# Redesigning a minibinder against a sugar phosphate isomerase/epimerase

The target is a sugar phosphate isomerase/epimerase from Armatimonadota, and the sequence used may be one domain of it.

Target sequence: MRLSVITDEIAQDLSHALAVMSEYGLKEAELRNVYGKYIVDADEALLSRVEQDLEKAGFTVPCIDTPLYKCDLTGLGSATGATHNAQERTLDDQLALLERSIALCKRFNAPYIRIFAFWKRGPLTEEIEDRIAAELVRPCQVAEEAGVTLLLENEHACYLGSGEETARMVARLSSPALKMLWDPGNALCAGELPFPTGWEAARPYTEHIHIKDARTLSDGKQQWTVVGEGDIDYKGQFAALKASGYRGVIALETHYKAPNGDSESSSRACLEGMIQLCR

Starting binder, 69 residues: RFFFSSSDYYYFYYYRGRFFFYSRANGRYELRSYDEFRRLLDDFLGENGDFRVYVRSFPDDFVIVIRRR

A model of the two together, with the target as the first chain:
């Protein structure tokens, strides 16, 4: 099992986060925020610092976490007849962000870019699926030509919240440069049973996994928990990953907050829970 | 030359001065000219009769998504 952590779940100080991960024998670090800055917004000096920290600690980068396509589909999809400059700038920002994300992948020798499927502004309809697919055709070609793979993450705040919905889009596009990032916690929030139901849909396309755990309270709201202590059947999920010979990364995305509120302590507890599931 | 199925989606698009055809069964093909693109699109639409078509336009690009009924 290849275990990782999104480093900012431990600390904004990347060098410290890597030291903590080294205590658990981890060798792969997923980048989102570093030193208070989103990696896609980092300047040259910060990127050089990140490279030095990774090299010194002996870490590789499996995935660059980007906010790509976590934006308003209506604005992008209604460009015809709409305020032309506003829609073009939003689209140009995504294309420029994609090109920058590819450059980061080349710089860090990372094979994956995490993306999303637009802010949810209503129910997922066949028309919305068509519009999402139309927006993703060009990114898939750009990624393919550059030799990187886009990972579409299921996210309940976006149109494709469940494993089933997200897997359906990945299957529909069928691009060699588009695969799935499976997030069981997000599937739970989208009202899907993450295991076995969401996993059955996601597994053919999944090349990366984000882990967080939750308990559903009596009022129906989710409360984040230490990994392994919530309602998600992670024992079943990890057993299925072992049985199938899953070769991708499994990355902690903590969300849980210990009573003292300390990010490092919260992430250590979740990482220990995740390591116990691998046994 | 190209395989067509009722369960597939077909993408005809123009991107940065280049014309493409793409589907799951056929893969991605760059077409050599506007005339070749138009001819393939016209042949496709004329051959099969019943399609749902979605067009997404950009200032310098477009995507046509086609599927059989």
């Amino acid at each position: 099992m290849r275990l990782s952590v999104i480093t900012d779940e431990i600390a904004q100080d990347l060098s410290h986060a890597l030291a903590v991960m080294s205590e658990y024998g981890l060798k792969e670090a997923e980048l989102r925020n570093v030193y208070g800055k989103y990696i896609v917004d980092a300047d040259e000096a910060l990127l050089s610092r990140v490279e030095q920290d990774l090299e010194k600690a002996g870490f590789t980068v499996p995935c660059i976490d980007t906010p790509l396509y976590k934006c308003d589909l209506t604005g992008l999809g209604s460009a015809t007849g709409a305020t032309h400059n506003a829609q073009e700038r939003t689209l140009d920002d995504q294309l420029a962000l994609l090109e920058r994300s590819i450059a980061l992948c080349k710089r860090f020798n990372a094979p994956y870019i995490r993306i999303f499927a637009f802010w949810k502004r209503g129910p997922l309809t066949e028309e919305i699926e068509d519009r999402i697919a139309a927006e993703l055709v060009r990114p898939c070609q750009v990624a393919e030509e550059a030799g990187v793979t886009l990972l579409l993450e299921n996210e309940h705040a976006c149109y494709l919240g469940s494993g089933e919905e997200t897997a359906r889009m990945v299957a529909r596009l069928s691009s060699p440069a588009l695969k799935m990032l499976w997030d069981p916690g997000n599937a739970l929030c989208a009202g899907e049973l993450p295991f076995p139901t969401g996993w059955e849909a996601a597994r053919p396309y999944t090349e990366h996994i984000h882990i967080k755990d939750a308990r559903t309270l009596s009022d129906g709201k989710q409360q984040w928990t230490v990994v392994g202590e919530g309602d998600i059947d992670y024992k079943g999920q990890f057993a299925a990953l072992k049985a199938s010979g899953y070769r991708g990364v499994i990355a902690l995305e903590t969300h849980y907050k210990a009573p003292n509120g300390d990010s490092e302590s919260s992430s250590r507890a979740c990482l220990e829970g995740m390591i116990q599931l691998c046994r | 030359r190209f395989f067509f199925s009722s369960s597939d989606y077909y993408y005809f698009y123009y991107y940065r001065g280049r014309f493409f055809f793409y589907s799951r069964a056929n893969g991605r093909y760059e077409l050599r000219s506007y005339d070749e693109f138009r001819r393939l699109l016209d042949d496709f639409l004329g051959e099969n009769g019943d399609f749902r078509v979605y067009v997404r336009s950009f200032p310098d690009d477009f995507v046509i998504v086609i599927r059989r009924r």

Every structure here is computed, and every reported effect rests on how a structure prediction model scored the interface; nothing was measured.

## 1. F20->L with D61->S

Scoring F20->L with D61->S suggests poorer binding to the target. The running best therefore remained the starting design. There, F20, on the binder's second strand, lay against the target's Q141, while D61, in a loop, formed a salt bridge with the target's R138. The model did not place this variant reliably, so its new contacts cannot be read. A likely contributor is the loss of charge at position 61, since serine cannot form a salt bridge with R138. The two substitutions were tested together, so their shares are unknown.

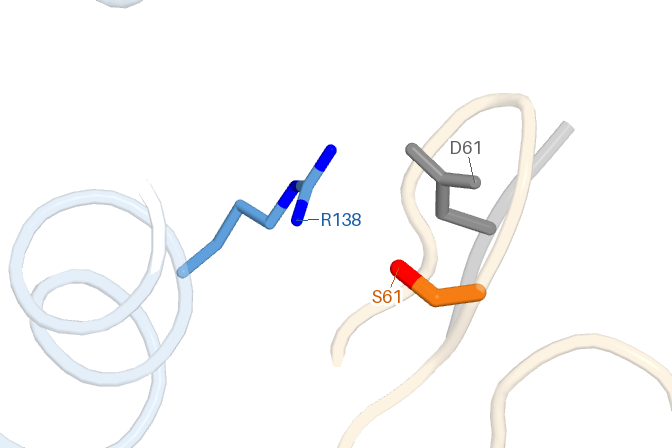
Close-up of D61->S beside the target's R138, with the old side chain in gray, the new one in orange and the target's residue in blue. Dashes in these pictures mark polar contacts in a single prediction; the text follows the consensus of the predictions, so the two can differ.

## 2. Y9->D with R67->K

Y9->D with R67->K on the target: probable impairment. Neither substitution was kept. In the running best, Y9 sat in a loop with its ring against the target's R172, and R67, on strand 5, both touched and formed a salt bridge with the target's E126. The variant's pose was too uncertain to show what replaced these contacts. Lysine keeps the positive charge that E126 calls for, whereas aspartate gives up the tyrosine's broad aromatic surface. That makes position 9 a plausible source of trouble, though the pair does not prove it.

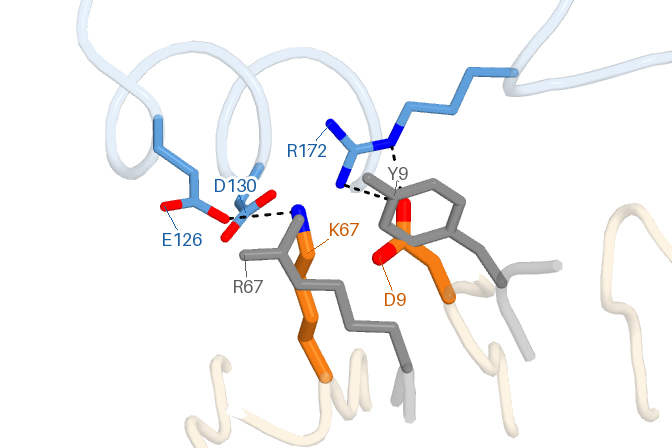
Close-up of Y9->D and R67->K, with the target's E126, D130 and R172.

## 3. P59->H with R67->Y

Regarding the target, the P59->H, R67->Y variant was predicted to be a worse binder than the running best, so the starting design still stood. Its P59, a loop residue, made contact with the target's H84 and E88, and R67 paired with E126. No trustworthy placement came out for the variant. Tyrosine is neutral, so it could not restore the salt bridge to E126, which may account for part of the loss. The effect of histidine at position 59 cannot be separated from it.

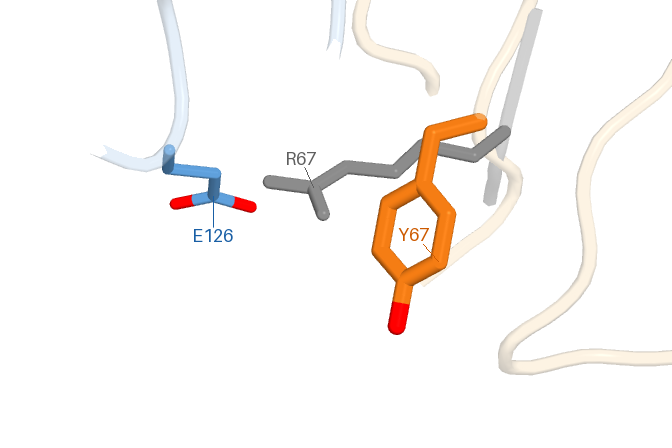
Close-up of R67->Y near the target's E126, with the variant laid onto the earlier design's pose.

## 4. Y11->H with R28->L

Scoring Y11->H with R28->L suggests poorer binding to the target. Both substitutions were set aside. Y11, on strand 1, had covered the target's V137 and L173, a nonpolar patch. R28, on strand 3, had touched Q141 and formed a salt bridge with E144. The model was unsure where the altered binder would sit. Leucine has no charge to offer E144, and this is one probable cost; histidine, smaller and more polar than tyrosine, may have added another.

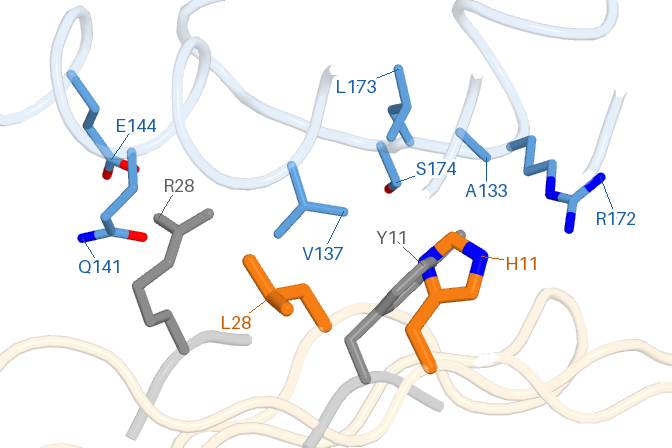
Close-up of Y11->H and R28->L, with the target's A133, V137, Q141, E144, R172, L173 and S174.

## 5. R24->S with R28->H

R24->S with R28->H on the target: probable impairment. The starting design was again retained. Its R24, in a loop, lay along the target's S174, and R28 held the salt bridge to E144 described above. The prediction gave no dependable pose for the new side chains. Serine is much shorter than arginine, so it probably left the target's surface near S174 less well covered. Histidine is also a less certain partner for E144, because it is often uncharged.

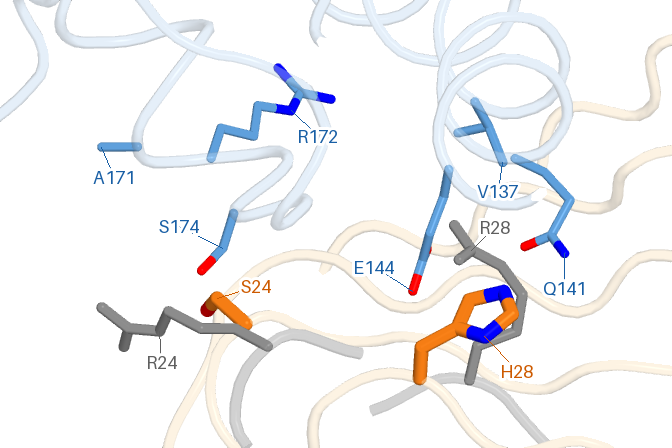
Close-up of R24->S and R28->H, with the target's V137, Q141, E144, A171, R172 and S174.

## 6. R16->Y with F58->Q

Regarding the target, the R16->Y, F58->Q variant was predicted to be a worse binder than the running best, and it was not carried forward. R16, in a loop, had formed a salt bridge with the target's E99. F58, in another loop, had set its ring against L91, E135 and R138. The variant could not be positioned with confidence. Glutamine is polar and lacks an aromatic ring, so it probably covers L91 less well, while tyrosine at 16 has no charge for E99. Either change could have contributed.

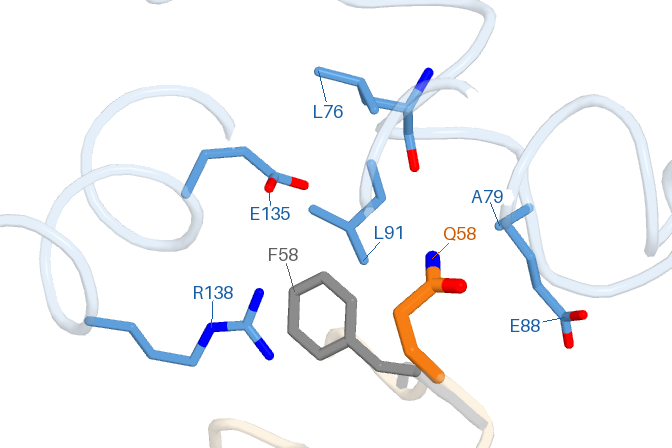
Close-up of F58->Q, laid onto the earlier design's pose, with the target's L76, A79, E88, L91, E135 and R138.

## 7. R56->I with F58->W

Scoring R56->I with F58->W suggests poorer binding to the target. The running best was unchanged. Its R56, on strand 4, both touched and formed a salt bridge with the target's E135, close to where F58 also rested. The model offered no settled pose for the pair. Isoleucine removes the positive charge facing E135, which is the simplest explanation. Tryptophan keeps an aromatic surface but is bulkier than phenylalanine, and whether it fitted cannot be told from this variant.

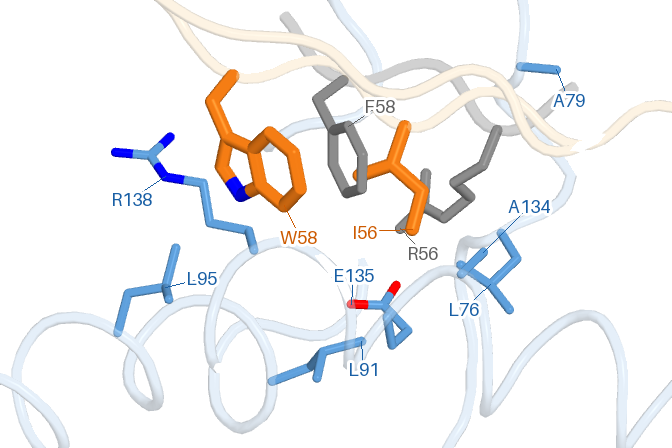
Close-up of R56->I and F58->W, with the target's L76, A79, L91, L95, A134, E135 and R138.

## 8. Y22->R with R28->N

Y22->R with R28->N on the target: probable large improvement. Both substitutions were carried forward in a new running best. Previously Y22, on strand 2, had hydrogen-bonded to the backbone of the target's L173, S174 and S175 and lain against L173, while R28 supplied the salt bridge to E144. Now R22 formed that salt bridge and touched S175, and N28 hydrogen-bonded to Q141 and E144. The gain may reflect this new sharing of polar work, but the pair must take the credit jointly. Elsewhere, Y11 gained a hydrogen bond to the backbone of R172, and R52 lost its salt bridge with D130.

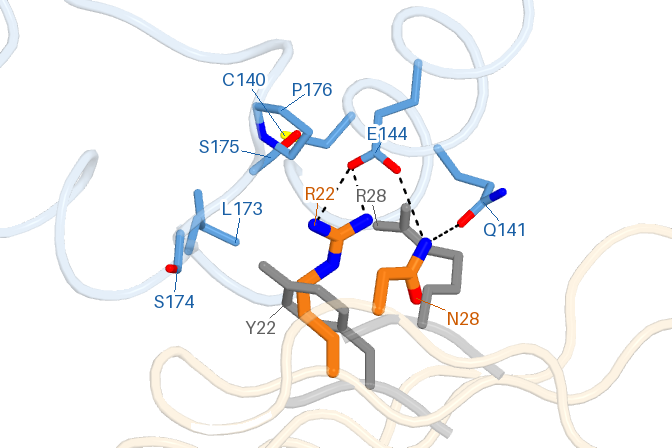
Close-up of Y22->R and R28->N, with the target's C140, Q141, E144, L173, S174, S175 and P176.

## 9. R18->H with D61->M

Regarding the target, the R18->H, D61->M variant was predicted to be a far worse binder than the running best. The improved design from variant 8 stayed in place. Its R18, on strand 2, had formed a salt bridge with the target's E145, but H18 made no lasting contact. M61 did touch V137, R138 and Q141, and the neighboring D60 took up a salt bridge with R138. Those gains did not rescue the variant. Losing the charge pairing with E145 is a likely cause, alongside the loss of R16's salt bridge with E99 and some of Y15's contacts.

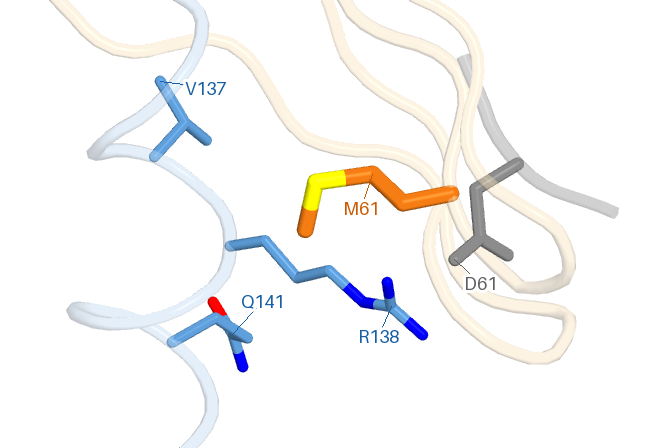
Close-up of D61->M, with the target's V137, R138 and Q141.

## 10. F58->L with V65->A

Scoring F58->L with V65->A suggests poorer binding to the target. Neither substitution entered the running best. F58 had rested against the target's E135 and R138; L58 kept only a faint contact with R138 and D92. On strand 5, V65 had covered A134, and the smaller alanine scarcely reached it. Reduced side-chain size at both places probably thinned the contact. Y11 also lost its hydrogen bond to the backbone of R172, so the damage was not confined to the edited residues.

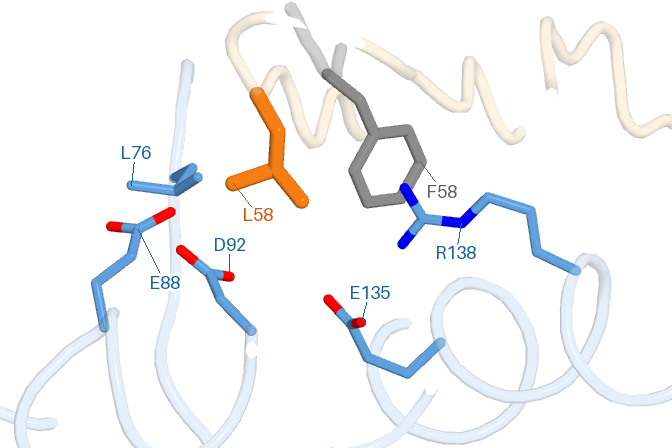
Close-up of F58->L, with the target's L76, E88, D92, E135 and R138.

## 11. Y9->L with F20->Y

Y9->L with F20->Y on the target: probable impairment. The design from variant 8 was retained. At the edited positions little seemed to change: L9 still touched the target's R172, and Y20 still touched Q141. Away from them, Y11 lost a hydrogen bond to R172 and Y54 lost contact with D130, while R67 gained a salt bridge with E129. These contacts do not clearly explain the result, and neither substitution can be singled out.

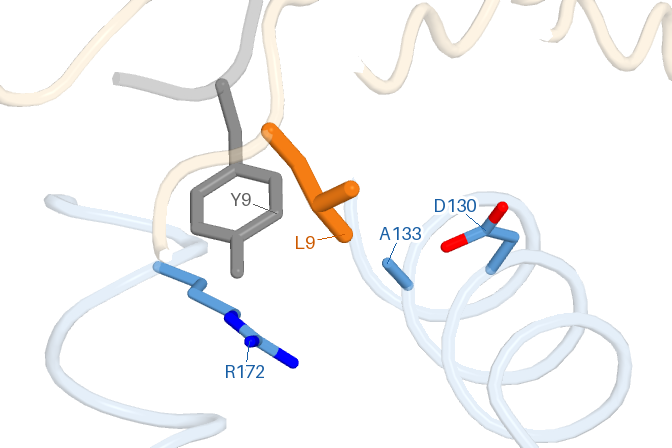
Close-up of Y9->L, with the target's D130, A133 and R172.

## 12. F20->M with N28->M

Regarding the target, the F20->M, N28->M variant was predicted to be a worse binder than the running best, and both methionines were discarded. F20 had lain against the target's Q141, where M20 left only a marginal contact. N28 had hydrogen-bonded to Q141 and E144, whereas M28 held no stable contact at all. Methionine's side chain cannot replace asparagine's polar group well, so the lost hydrogen bonds are a reasonable explanation, with the weaker contact at position 20 as a possible second.

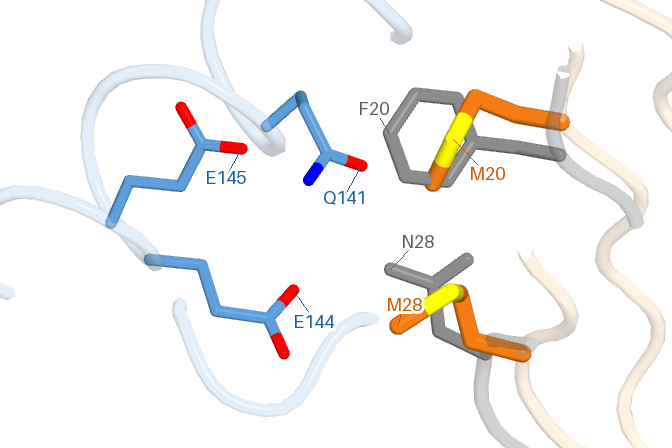
Close-up of F20->M and N28->M, with the target's Q141, E144 and E145.

## 13. Y11->F with N48->G

Scoring Y11->F with N48->G suggests better binding to the target. Both substitutions joined the running best. F11 kept the contacts with the target's A133, V137 and L173 but gave up the tyrosine's hydrogen bonds to R172. Phenylalanine suits that nonpolar patch, yet this alone does not explain a gain. N48, in a loop, had no steady target contact before, and G48 had none after. Elsewhere, Y9 gained hydrogen bonds to the backbone of E129 and D130, and the backbone of S7 gained one to R172, while N28 lost its bonds to Q141 and E144.

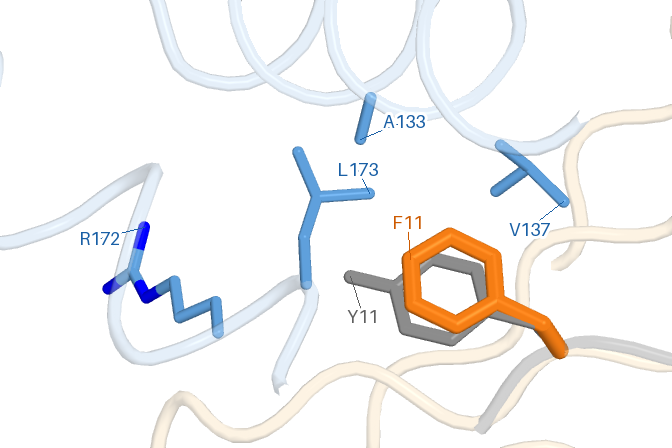
Close-up of Y11->F, with the target's A133, V137, R172 and L173.

## 14. F11->W with R56->I

F11->W with R56->I on the target: probable large impairment. The design from variant 13 remained the running best. In it, F11 covered A133, V137 and L173, and R56 formed a salt bridge with E135 and a hydrogen bond with T74. The model could not settle the variant's pose. Isoleucine again removed the positive charge opposite E135, a plausible cause, and the larger tryptophan may also have been hard to accommodate. The pair leaves the question open.

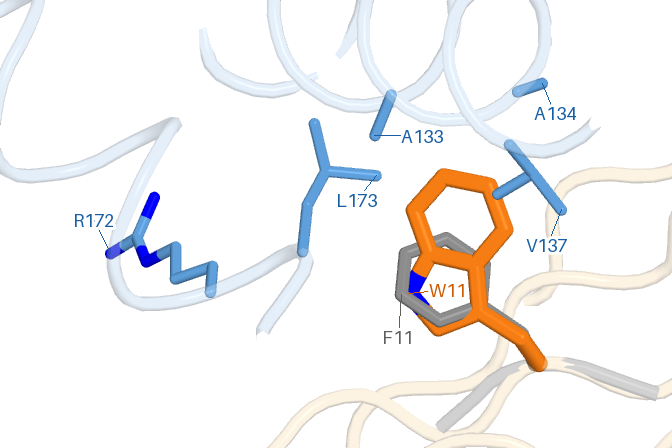
Close-up of F11->W, laid onto the earlier design's pose, with the target's A133, A134, V137, R172 and L173.

## 15. R52->V with F58->Y

Regarding the target, the R52->V, F58->Y variant was predicted to be about as good a binder as the running best, which was left unchanged. R52, on strand 4, had formed salt bridges with the target's E126 and D130; V52 only grazed D130. Y58 kept the phenylalanine's contacts with E135 and R138 and added a hydrogen bond to E135. That gain may have offset the lost charge pairs, though other contacts shifted too.

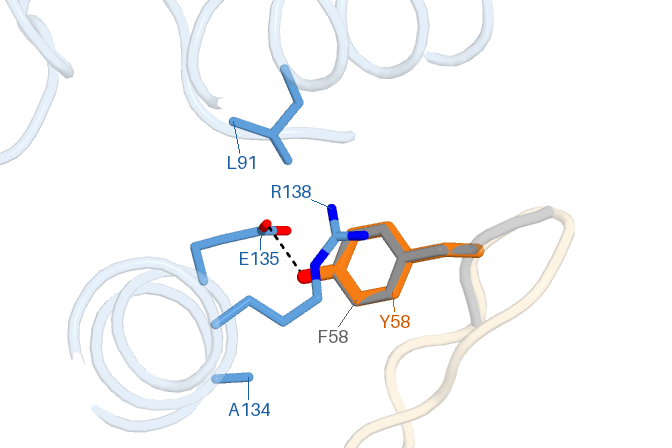
Close-up of F58->Y, with the target's L91, A134, E135 and R138.

## What this target wants from a binder

The overall best was the variant from section 13, predicted to bind far better than the starting design. It carries Y11->F, Y22->R, R28->N and N48->G.

Final binder: RFFFSSSDYYFFYYYRGRFFFRSRANGNYELRSYDEFRRLLDDFLGEGGDFRVYVRSFPDDFVIVIRRR

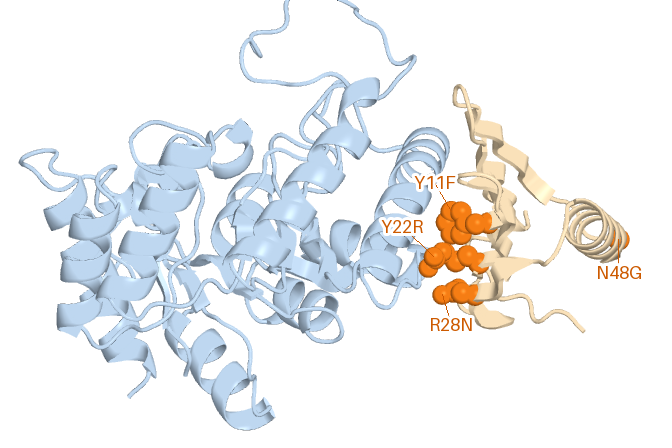
The whole final complex, with the target in pale blue, the binder in pale orange and the side chains that differ from the start as orange spheres.

The predictions favored a binder that matches a strongly acidic helical surface with well-placed positive charge. Arginines at 18, 56 and 67 face E145, E135 and E126, and every variant that replaced one of them scored worse, though always with a second substitution present. R52 is less certain, since its loss alongside F58->Y cost nothing overall. Arginine at 22 with asparagine at 28 was the strongest pairing seen near E144; leucine, histidine and methionine at 28 all appeared in poorer variants.

Between the charges, the nonpolar patch of A133, V137 and L173 favored phenylalanine at 11, with histidine and tryptophan both in losing pairs. Position 58 favored a single aromatic ring: phenylalanine or tyrosine held up, while glutamine, leucine and tryptophan did not. Phenylalanine at 20 and tyrosine at 9 also outlasted their replacements. Near R138, aspartate at 61 remained the safer choice.

The predictions therefore advise against removing charge opposite the target's acids, shrinking the aromatic contacts or enlarging them to tryptophan. Because every variant paired two substitutions, these are leads to test singly, not settled rules.